# Design review: a minibinder for an Ilumatobacter AB hydrolase-1 domain-containing protein

Target sequence: MPATPLTPADLDRIPAPTGPPNRAGLIGEVSTVLQPGRLLLKSPRLRSAPRGDGRIALFLPGWKAPDVSTLPIRGYLGRLGHDARSWGLGVNQGDVEAKRDEMIGIVERLAESSGRPVNLVGWSLGGVVSREIARNTPDAVHRVVTYGTPVVGGPTHTAGASTYAESELARIRALQEHLDATDPIATPITAIFTRNDSAVDWRACIDRSSTAVTMIEVGSTHVGLGIDPDVWLVVANALAE

Starting binder sequence: DEEEDEEDDEEDIKKLFKKYLKPLSDFLKSAAKIDLSTEEGIEKLMELLRDFLMIMMKNFYEFFQR

Predicted starting complex, target first:
């Protein structure tokens, strides 16, 4: 059965995020080890997903994650007929603004050379970069899909918050709030989240500022999102639109 | 042709499932020894999980390359 988007009434019931998840909750990430088994068991259903039409889909990894972390889902989408590619910048070091600026040029060249806008798929912090690319060069981006991506408070409500100086957190939060208020993202977004997220307060994943967003809940862990067959099906359906 | 592709995929899935069970067992054995009441233990668990996932990505790489 396809995942059901949240309704406006569902969104109204979700409170603001309250902070980074408790570090003891990281123990719940152990269930991630079940995802490869789930992928194998759901292989027939995964193969029956809608086909792609060769449009480029760029995959942006999470914080400190290497390009190889997106290989399995890229292989899956490639078999469906998408032109699924790594973002090409190696490990995501967390330098969102610098990577956004570099990726805008890459995305614009790919859209021009292929003759049509590209798709962006981002995990966690990679989703933050993907969203900013779409904000800055919307004509080059067809759709954005994110999973486990905080869109409220910058890094404030994530496990990574403690690695930032407080002044830098405040700067990033203020910038994000300003951009969302004055230049909301118009590109279609499918935003996937899980209440079992131990790295990101899942309430920070709820996008109330973008103009064409679909919110979809899955039951994965944060690390498990990239190898969750339910996520793969949502991505495949979104990218086939 | 589609019938052959389905049989090849089924055998590839069975082979990959076997390559999943050994690292899963190794992960579970190692994780059972960790004191999860400590920050050090939680960090060790995350390292084990990362190592497990890297093994799985290597094992799944060949399957999704075809």
């Amino acid at each position: 059965m396809p995942a059901t988007p949240l309704t406006p009434a569902d969104l109204d019931r979700i409170p603001a995020p309250t902070g980074p998840p408790n570090r003891a909750g990281l123990i719940g990430e152990v269930s991630t080890v079940l995802q490869p088994g789930r992928l194998l068991l759901k292989s027939p259903r995964l193969r029956s997903a809608p086909r792609g039409d060769g449009r480029i889909a760029l995959f942006l990894p999470g914080w400190k994650a290497p390009d190889v972390s997106t290989l399995p889902i890229r292989g899956y989408l490639g078999r469906l007929g998408h032109d699924a590619r790594s973002w090409g910048l190696g490990v995501n070091q967390g330098d969102v603004e610098a990577k956004r600026d570099e990726m805008i040029g890459i995305v614009e060249r790919l859209a021009e050379s292929s003759g049509r806008p590209v798709n962006l798929v981002g995990w966690s912090l990679g989703g933050v970069v993907s969203r900013e690319i779409a904000r800055n060069t919307p004509d080059a981006v067809h759709r954005v899909v994110t999973y486990g991506t905080p869109v409220v408070g910058g890094p404030t409500h994530t496990a990574g918050a403690s690695t930032y100086a407080e002044s830098e957190l405040a700067r990033i939060r203020a910038l994000q709030e300003h951009l969302d208020a004055t230049d909301p993202i118009a590109t279609p977004i499918t935003a996937i989240f899980t209440r079992n997220d131990s790295a990101v307060d899942w309430r920070a994943c709820i996008d109330r500022s973008s103009t064409a967003v679909t919110m979809i809940e899955v039951g994965s862990t944060h690390v498990g999102l990239g190898i969750d067959p339910d996520v793969w099906l949502v991505v495949a359906n979104a990218l086939a639109e | 042709d589609e019938e052959e592709d389905e049989e090849d995929d089924e055998e590839d899935i069975k082979k990959l499932f076997k390559k999943y069970l050994k690292p899963l067992s190794d992960f579970l054995k190692s994780a059972a020894k960790i004191d999860l009441s400590t920050e050090e233990g939680i960090e060790k668990l995350m390292e084990l999980l990362r190592d497990f996932l890297m093994i799985m990505m290597k094992n799944f790489y060949e399957f999704f390359q075809r």

The target is an AB hydrolase-1 domain-containing protein from Ilumatobacter, and the sequence shown may be one domain of it. All structures and binding outcomes here come from computation, and none has been measured.

The site is mostly helical and hydrophobic. One stretch runs from target Leu26 through Val33 and Pro36 to Leu40, and a neighbouring patch includes Val68, Leu71, Pro72 and Gly75. Target Arg23, Arg47 and Arg79 add positive charge at the margins.

The 66-residue binder covers this surface with two helices. Its first helix lies along target Val30 to Leu40, while its second spans both patches. Each step is made on, and compared with, the best design so far, called the reference.

## The hydrophobic stretch and its margins

Step 1 changes binder Met46 to His, and the model output is severely impaired binding. In the reference, this second-helix methionine rests against target Leu26 and Glu29. The variant cannot be placed reliably, so its contacts are unknown, but a rigid, polar ring is plausibly a poor substitute for a flexible nonpolar chain. Met46 stays.

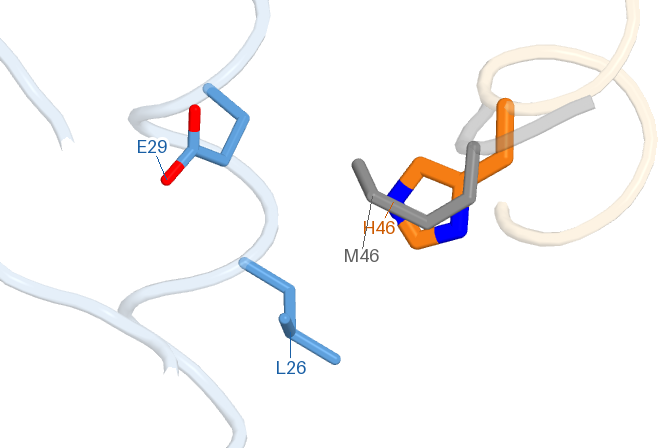
Binder Met46 to His, with the old side chain in gray, the new one in orange, and target Leu26 and Glu29 in blue. Throughout, dashed lines are the polar contacts of just the one model drawn; some don't hold up in repeat predictions, and the text doesn't count them.

Step 2 changes binder Arg66 to Leu, which is neutral as far as predicted binding goes. Either side chain at this C-terminal position only grazes target Arg79, which may explain the indifference. Elsewhere, binder Phe63 gains contact with target Leu40 as binder Ile13 loses it, and binder Asp9 loses its salt bridge to target Arg79. The change is not kept.

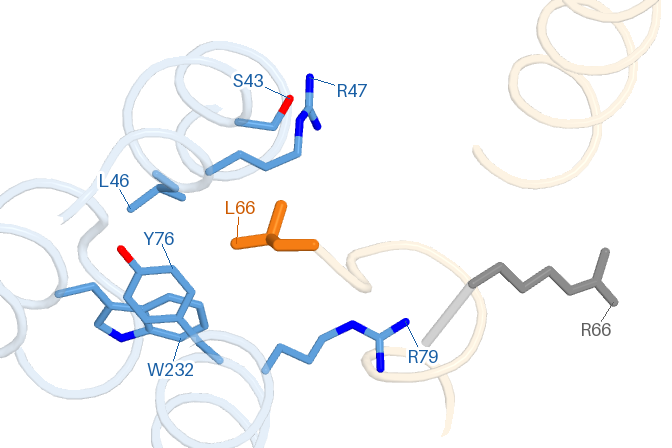
Binder Arg66 to Leu, with the old binder laid onto the new pose, near target Ser43, Arg47, Tyr76 and Arg79.

In step 3, binder Ile13 to Leu is predicted to be neutral for binding. This first-helix isoleucine touches target Leu40, and leucine keeps that contact while also reaching target Ser43. The two similarly sized hydrophobic residues seem to do the same job, and the reference keeps Ile13.

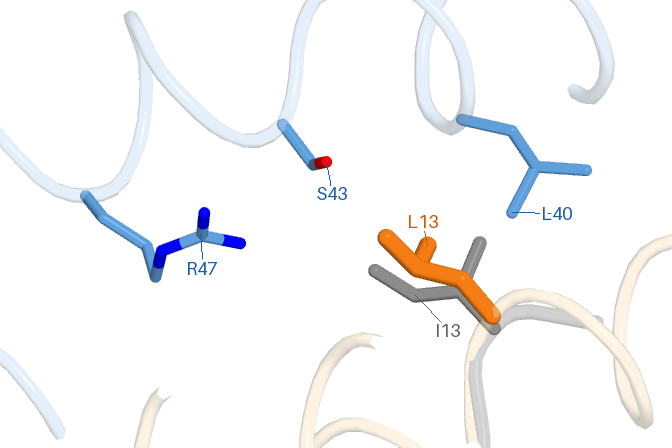
Binder Ile13 to Leu beside target Leu40, Ser43 and Arg47.

Step 4 combines binder Leu53 to Phe with Phe63 to Tyr, and the computed result is a setback. Both sit in the second helix. Leu53 lies against target Thr32, whereas phenylalanine meets target Ser69, Val223 and Ile227 instead. Position 63 trades a glancing contact with target Arg79 for equally light ones with Ser43 and Arg47.

Meanwhile, binder Ile13, Ile42 and Met46 lose touch with target Leu40, Leu26 and Glu29, respectively. The larger ring at 53 may shift how the binder sits, but neither change is tested alone. Both are dropped.

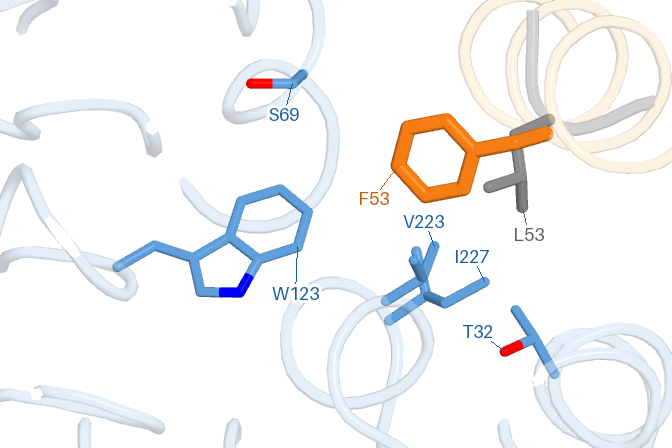
Binder Leu53 to Phe among target Thr32, Ser69, Trp123, Val223 and Ile227.

Step 5 changes binder Phe52 to Met, and the modelled verdict is a greatly impaired binder. From the second helix, Phe52 covers target Val33 and Pro36 in the middle of the stretch. No dependable pose emerges with methionine. A broad, flat ring probably covers this surface in a way that a slender chain cannot, and Phe52 is retained.

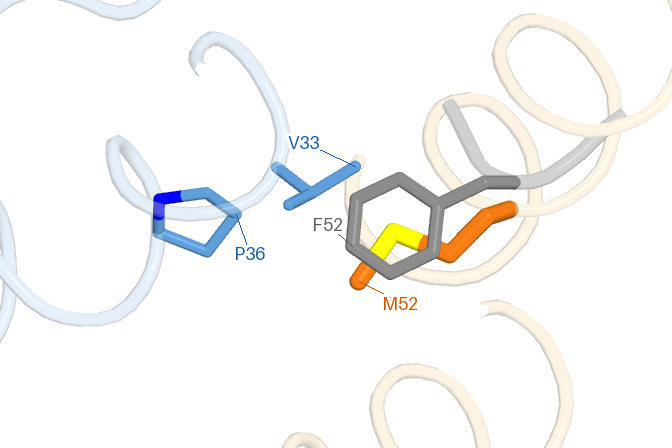
Binder Phe52 to Met at target Val33 and Pro36.

After step 6, binder Ile42 to Tyr, predicted binding deteriorates. Ile42 sits early in the second helix against target Leu26. The variant's placement is uncertain, so it is only an inference that tyrosine is too bulky or polar here. The reference stands.

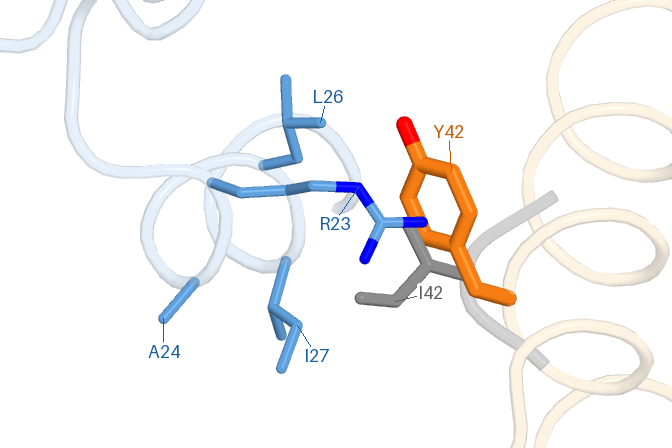
Binder Ile42 to Tyr near target Arg23, Ala24, Leu26 and Ile27.

## Around target Thr32 and Val33

Step 7 changes binder Tyr20 to Val, for which the model reports much weaker binding. This first-helix tyrosine hydrogen-bonds to the backbone of target Val33 and lies over target Pro36 and Gly37. The variant has no trustworthy pose, but valine is short and lacks a hydroxyl, so it probably gives up both reach and the hydrogen bond. Tyr20 stays.

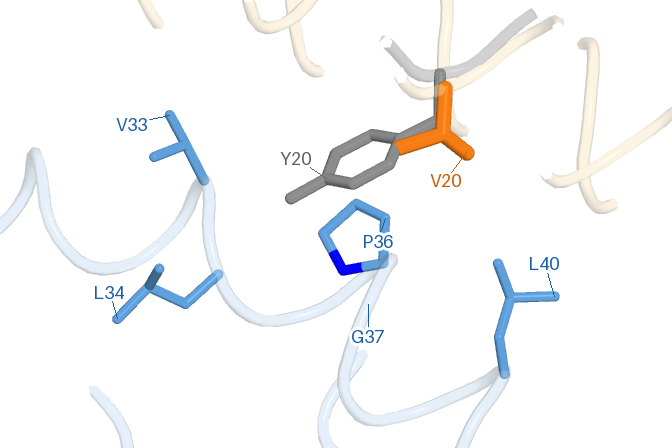
Binder Tyr20 to Val beside target Val33, Pro36 and Gly37.

Step 8 pairs binder Tyr20 to Leu with Leu49 to Met, and for predicted binding the pair is highly detrimental. In the reference, Leu49 extends from the second helix to target Glu29 and Thr32. The new contacts cannot be assigned with confidence. Leucine cannot supply the Tyr20 hydrogen bond either, which could account for the loss and leaves the effect of Met49 open. Neither is kept.

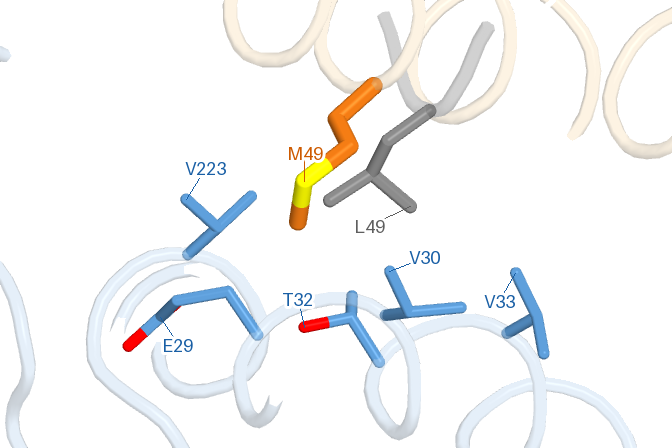
Binder Leu49 to Met near target Glu29, Val30, Thr32 and Val33.

In step 9, binder Tyr20 to Ile together with Leu53 to Met is predicted to be very damaging to binding. The original residues meet the target around Val33 and at Thr32, respectively, and the variant finds no convincing arrangement. Another aliphatic replacement suggests that hydrophobicity alone is insufficient at position 20, although Met53 may share the blame. Both are discarded.

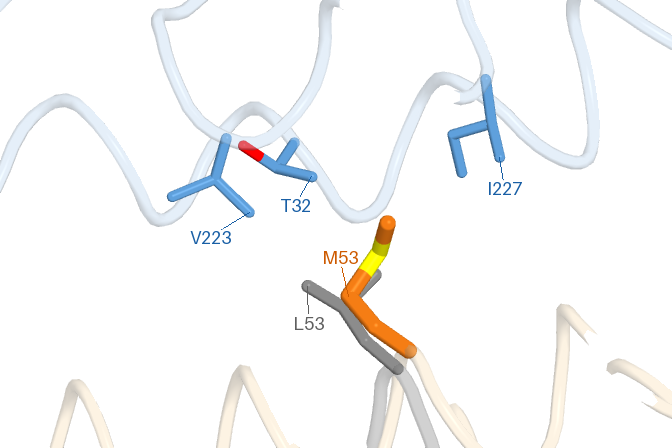
Binder Leu53 to Met near target Thr32, Val223 and Ile227.

Step 10, binder Ile42 to Met with Leu49 to Asn, amounts to a large computed setback. Whether their contacts with target Leu26, Glu29 and Thr32 survive is unknown, because the complex is not modelled reliably. Asparagine may be too short and polar to replace leucine, but its effect cannot be separated from that of Met42. The reference is unchanged.

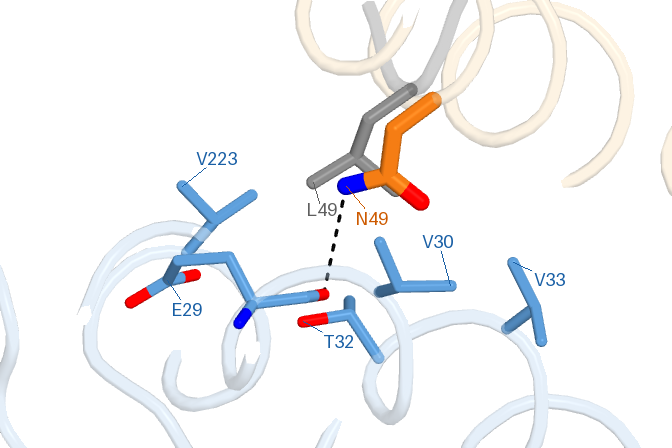
Binder Leu49 to Asn beside target Glu29, Thr32, Val33 and Val223.

Step 11 changes only binder Leu49 to Pro, and the predicted verdict is a far poorer binder. Leucine's fit against target Glu29 and Thr32 gives way to an uncertain pose. Proline lacks the backbone amide hydrogen that a helix uses, so the loss may reflect a distorted second helix as much as missing contacts. Leu49 remains.

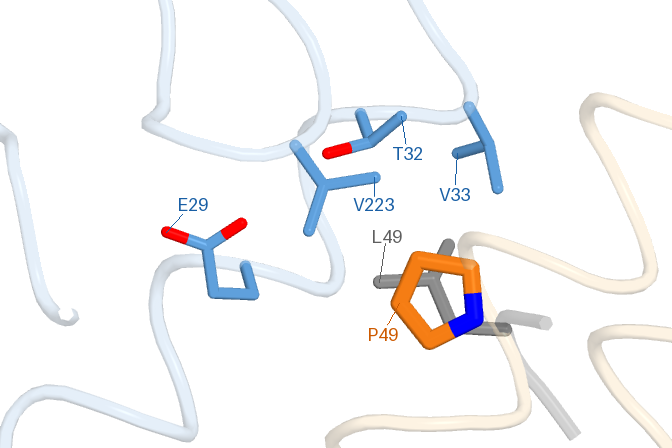
Binder Leu49 to Pro near target Glu29, Thr32, Val33 and Val223.

## Along the second helix, from target Arg23 to Arg79

After step 12, binder Glu43 to Asp with Lys58 to Tyr, modelled binding improves. Glu43 hardly reaches target Arg23, whereas the shorter aspartate forms a salt bridge with it. Neither lysine nor tyrosine at 58 holds a consistent target contact at this stage. The salt bridge is the visible explanation, but the credit cannot be divided. Both changes enter the reference.

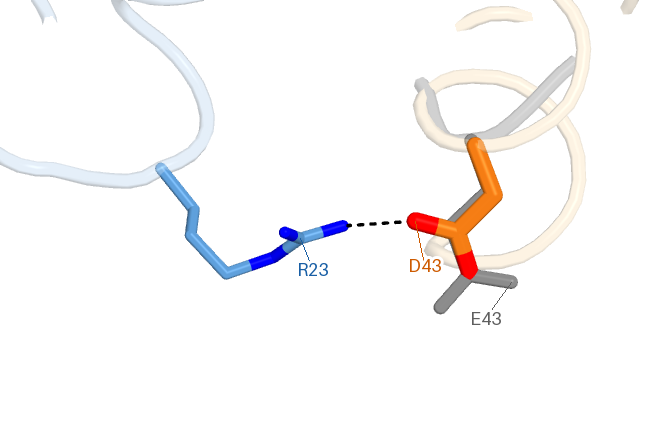
Binder Glu43 to Asp beside target Arg23.

Step 13 changes binder Gln65 to Ser, and the model output is improved binding. Glutamine at the end of the second helix has no lasting target contact, while serine settles against target Gly75. Binder Phe64 also gains contact with target Leu39. Glycine leaves the target backbone exposed, and a small residue may allow a closer approach. Ser65 is carried forward.

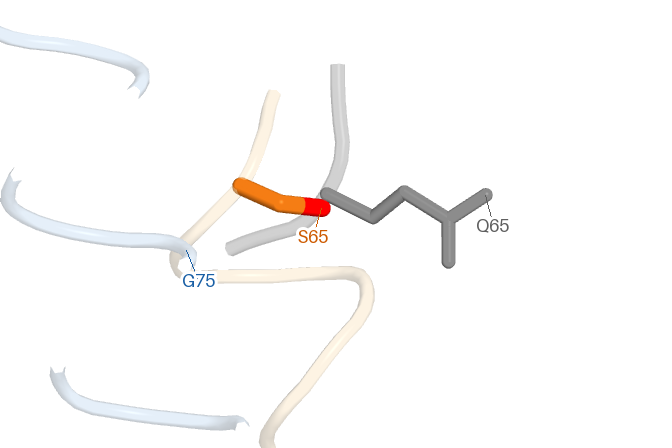
Binder Gln65 to Ser at target Gly75.

Step 14 combines binder Leu36 to His with Leu49 to Asp, which is detrimental as far as computed binding goes. In the loop between the helices, histidine keeps leucine's contact with target Ile27. Aspartate, however, only skims target Glu29, Val30, Thr32 and Val33. Binder Ile42 and Phe60 lose contact with target Arg23 and Leu39, respectively.

New contacts, including binder Phe17 with target Leu41 and a backbone hydrogen bond from binder Phe63 to target Arg47, do not compensate. Lost packing and a negative charge beside target Glu29 are plausible causes, though His36 may contribute. Both changes are dropped.

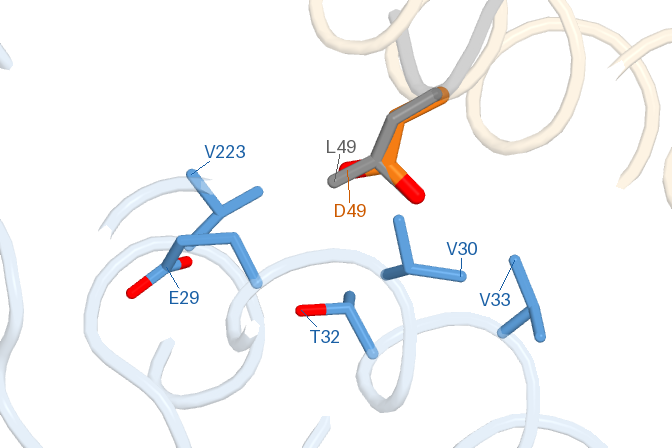
Binder Leu49 to Asp among target Glu29, Val30, Thr32 and Val33.

In step 15, binder Arg66 to Lys is predicted to leave binding about the same. Position 66 now has a backbone hydrogen bond to target Arg79, and lysine preserves it. Together with step 2, this suggests that the side chain matters little. Arg66 stays.

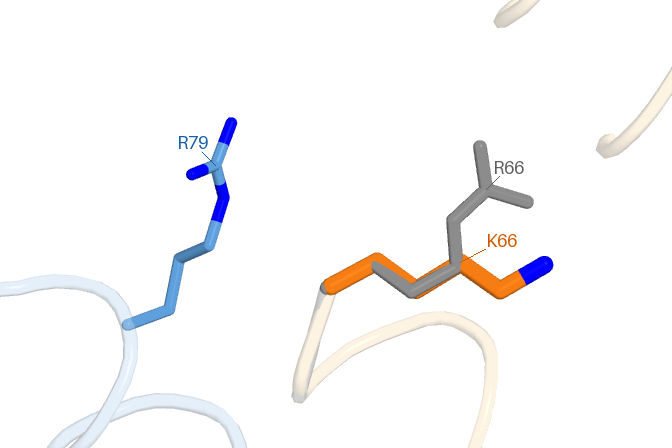
Binder Arg66 to Lys beside target Arg79.

Step 16, binder Phe60 to Leu, is a computed improvement. Phenylalanine contacts target Pro36, Leu39 and Leu40. Leucine keeps Pro36 and Leu39, gives up Leu40, and reaches target Pro72 and Ile227. Binder Met57 now also meets target Val68, and binder Tyr58 meets target Leu71. The smaller side chain may let the second helix settle toward this neighbouring patch. Leu60 joins the reference.

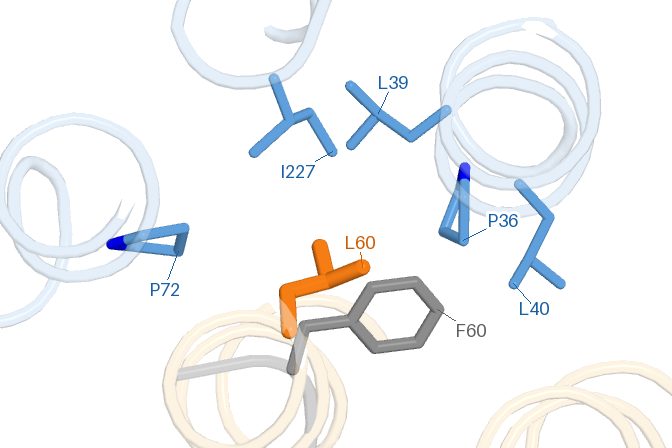
Binder Phe60 to Leu among target Pro36, Leu39, Leu40, Pro72 and Ile227.

Step 17 changes binder Glu39 to Asp, and the modelled verdict is an equivalent binder. Glutamate lies against target Arg23 and forms a salt bridge with it. Aspartate keeps the bridge and replaces the packing with a backbone hydrogen bond, so either acid appears to serve. The reference keeps Glu39.

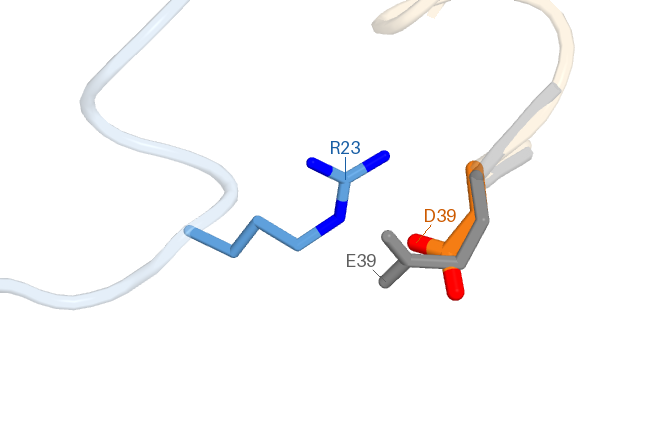
Binder Glu39 to Asp beside target Arg23.

## The whole interface

The best design is the reference from step 16, which carries Glu43 to Asp, Lys58 to Tyr, Phe60 to Leu and Gln65 to Ser. It is predicted to bind far better than the starting binder, and its interface is modelled with confidence.

Final binder sequence: DEEEDEEDDEEDIKKLFKKYLKPLSDFLKSAAKIDLSTEEGIDKLMELLRDFLMIMMYNLYEFFSR

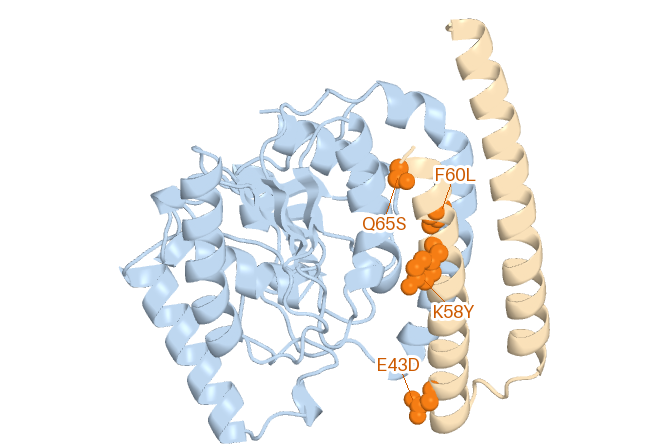
The final complex, with the target in pale blue, the binder in pale orange, and side chains that differ from the start as orange spheres.

The predictions favor a preserved hydrophobic center. Binder Tyr20 supplies a ring and a hydrogen bond to the target Val33 backbone, and binder Phe52 covers target Val33 and Pro36. Nonpolar, nonaromatic residues at binder positions 42, 46, 49 and 53 follow the target from Leu26 to Thr32, although the evidence at 53, and at 49 apart from proline, comes from paired changes.

Toward the ends of the second helix, the predictions favor leucine at binder position 60 and a small serine at 65, opposite target Gly75. They also favor Asp43, facing target Arg23, together with Tyr58, which ends up against target Val68 and Leu71. Binder positions 13 and 39 tolerate the conservative changes tried, and 66 accepts leucine or lysine.

The same predictions argue against aliphatic replacements for binder Tyr20 or Phe52, rings at 42 or 46, and proline at 49. More tentatively, they also disfavor a bulky ring at 53 and short polar or acidic residues at 49.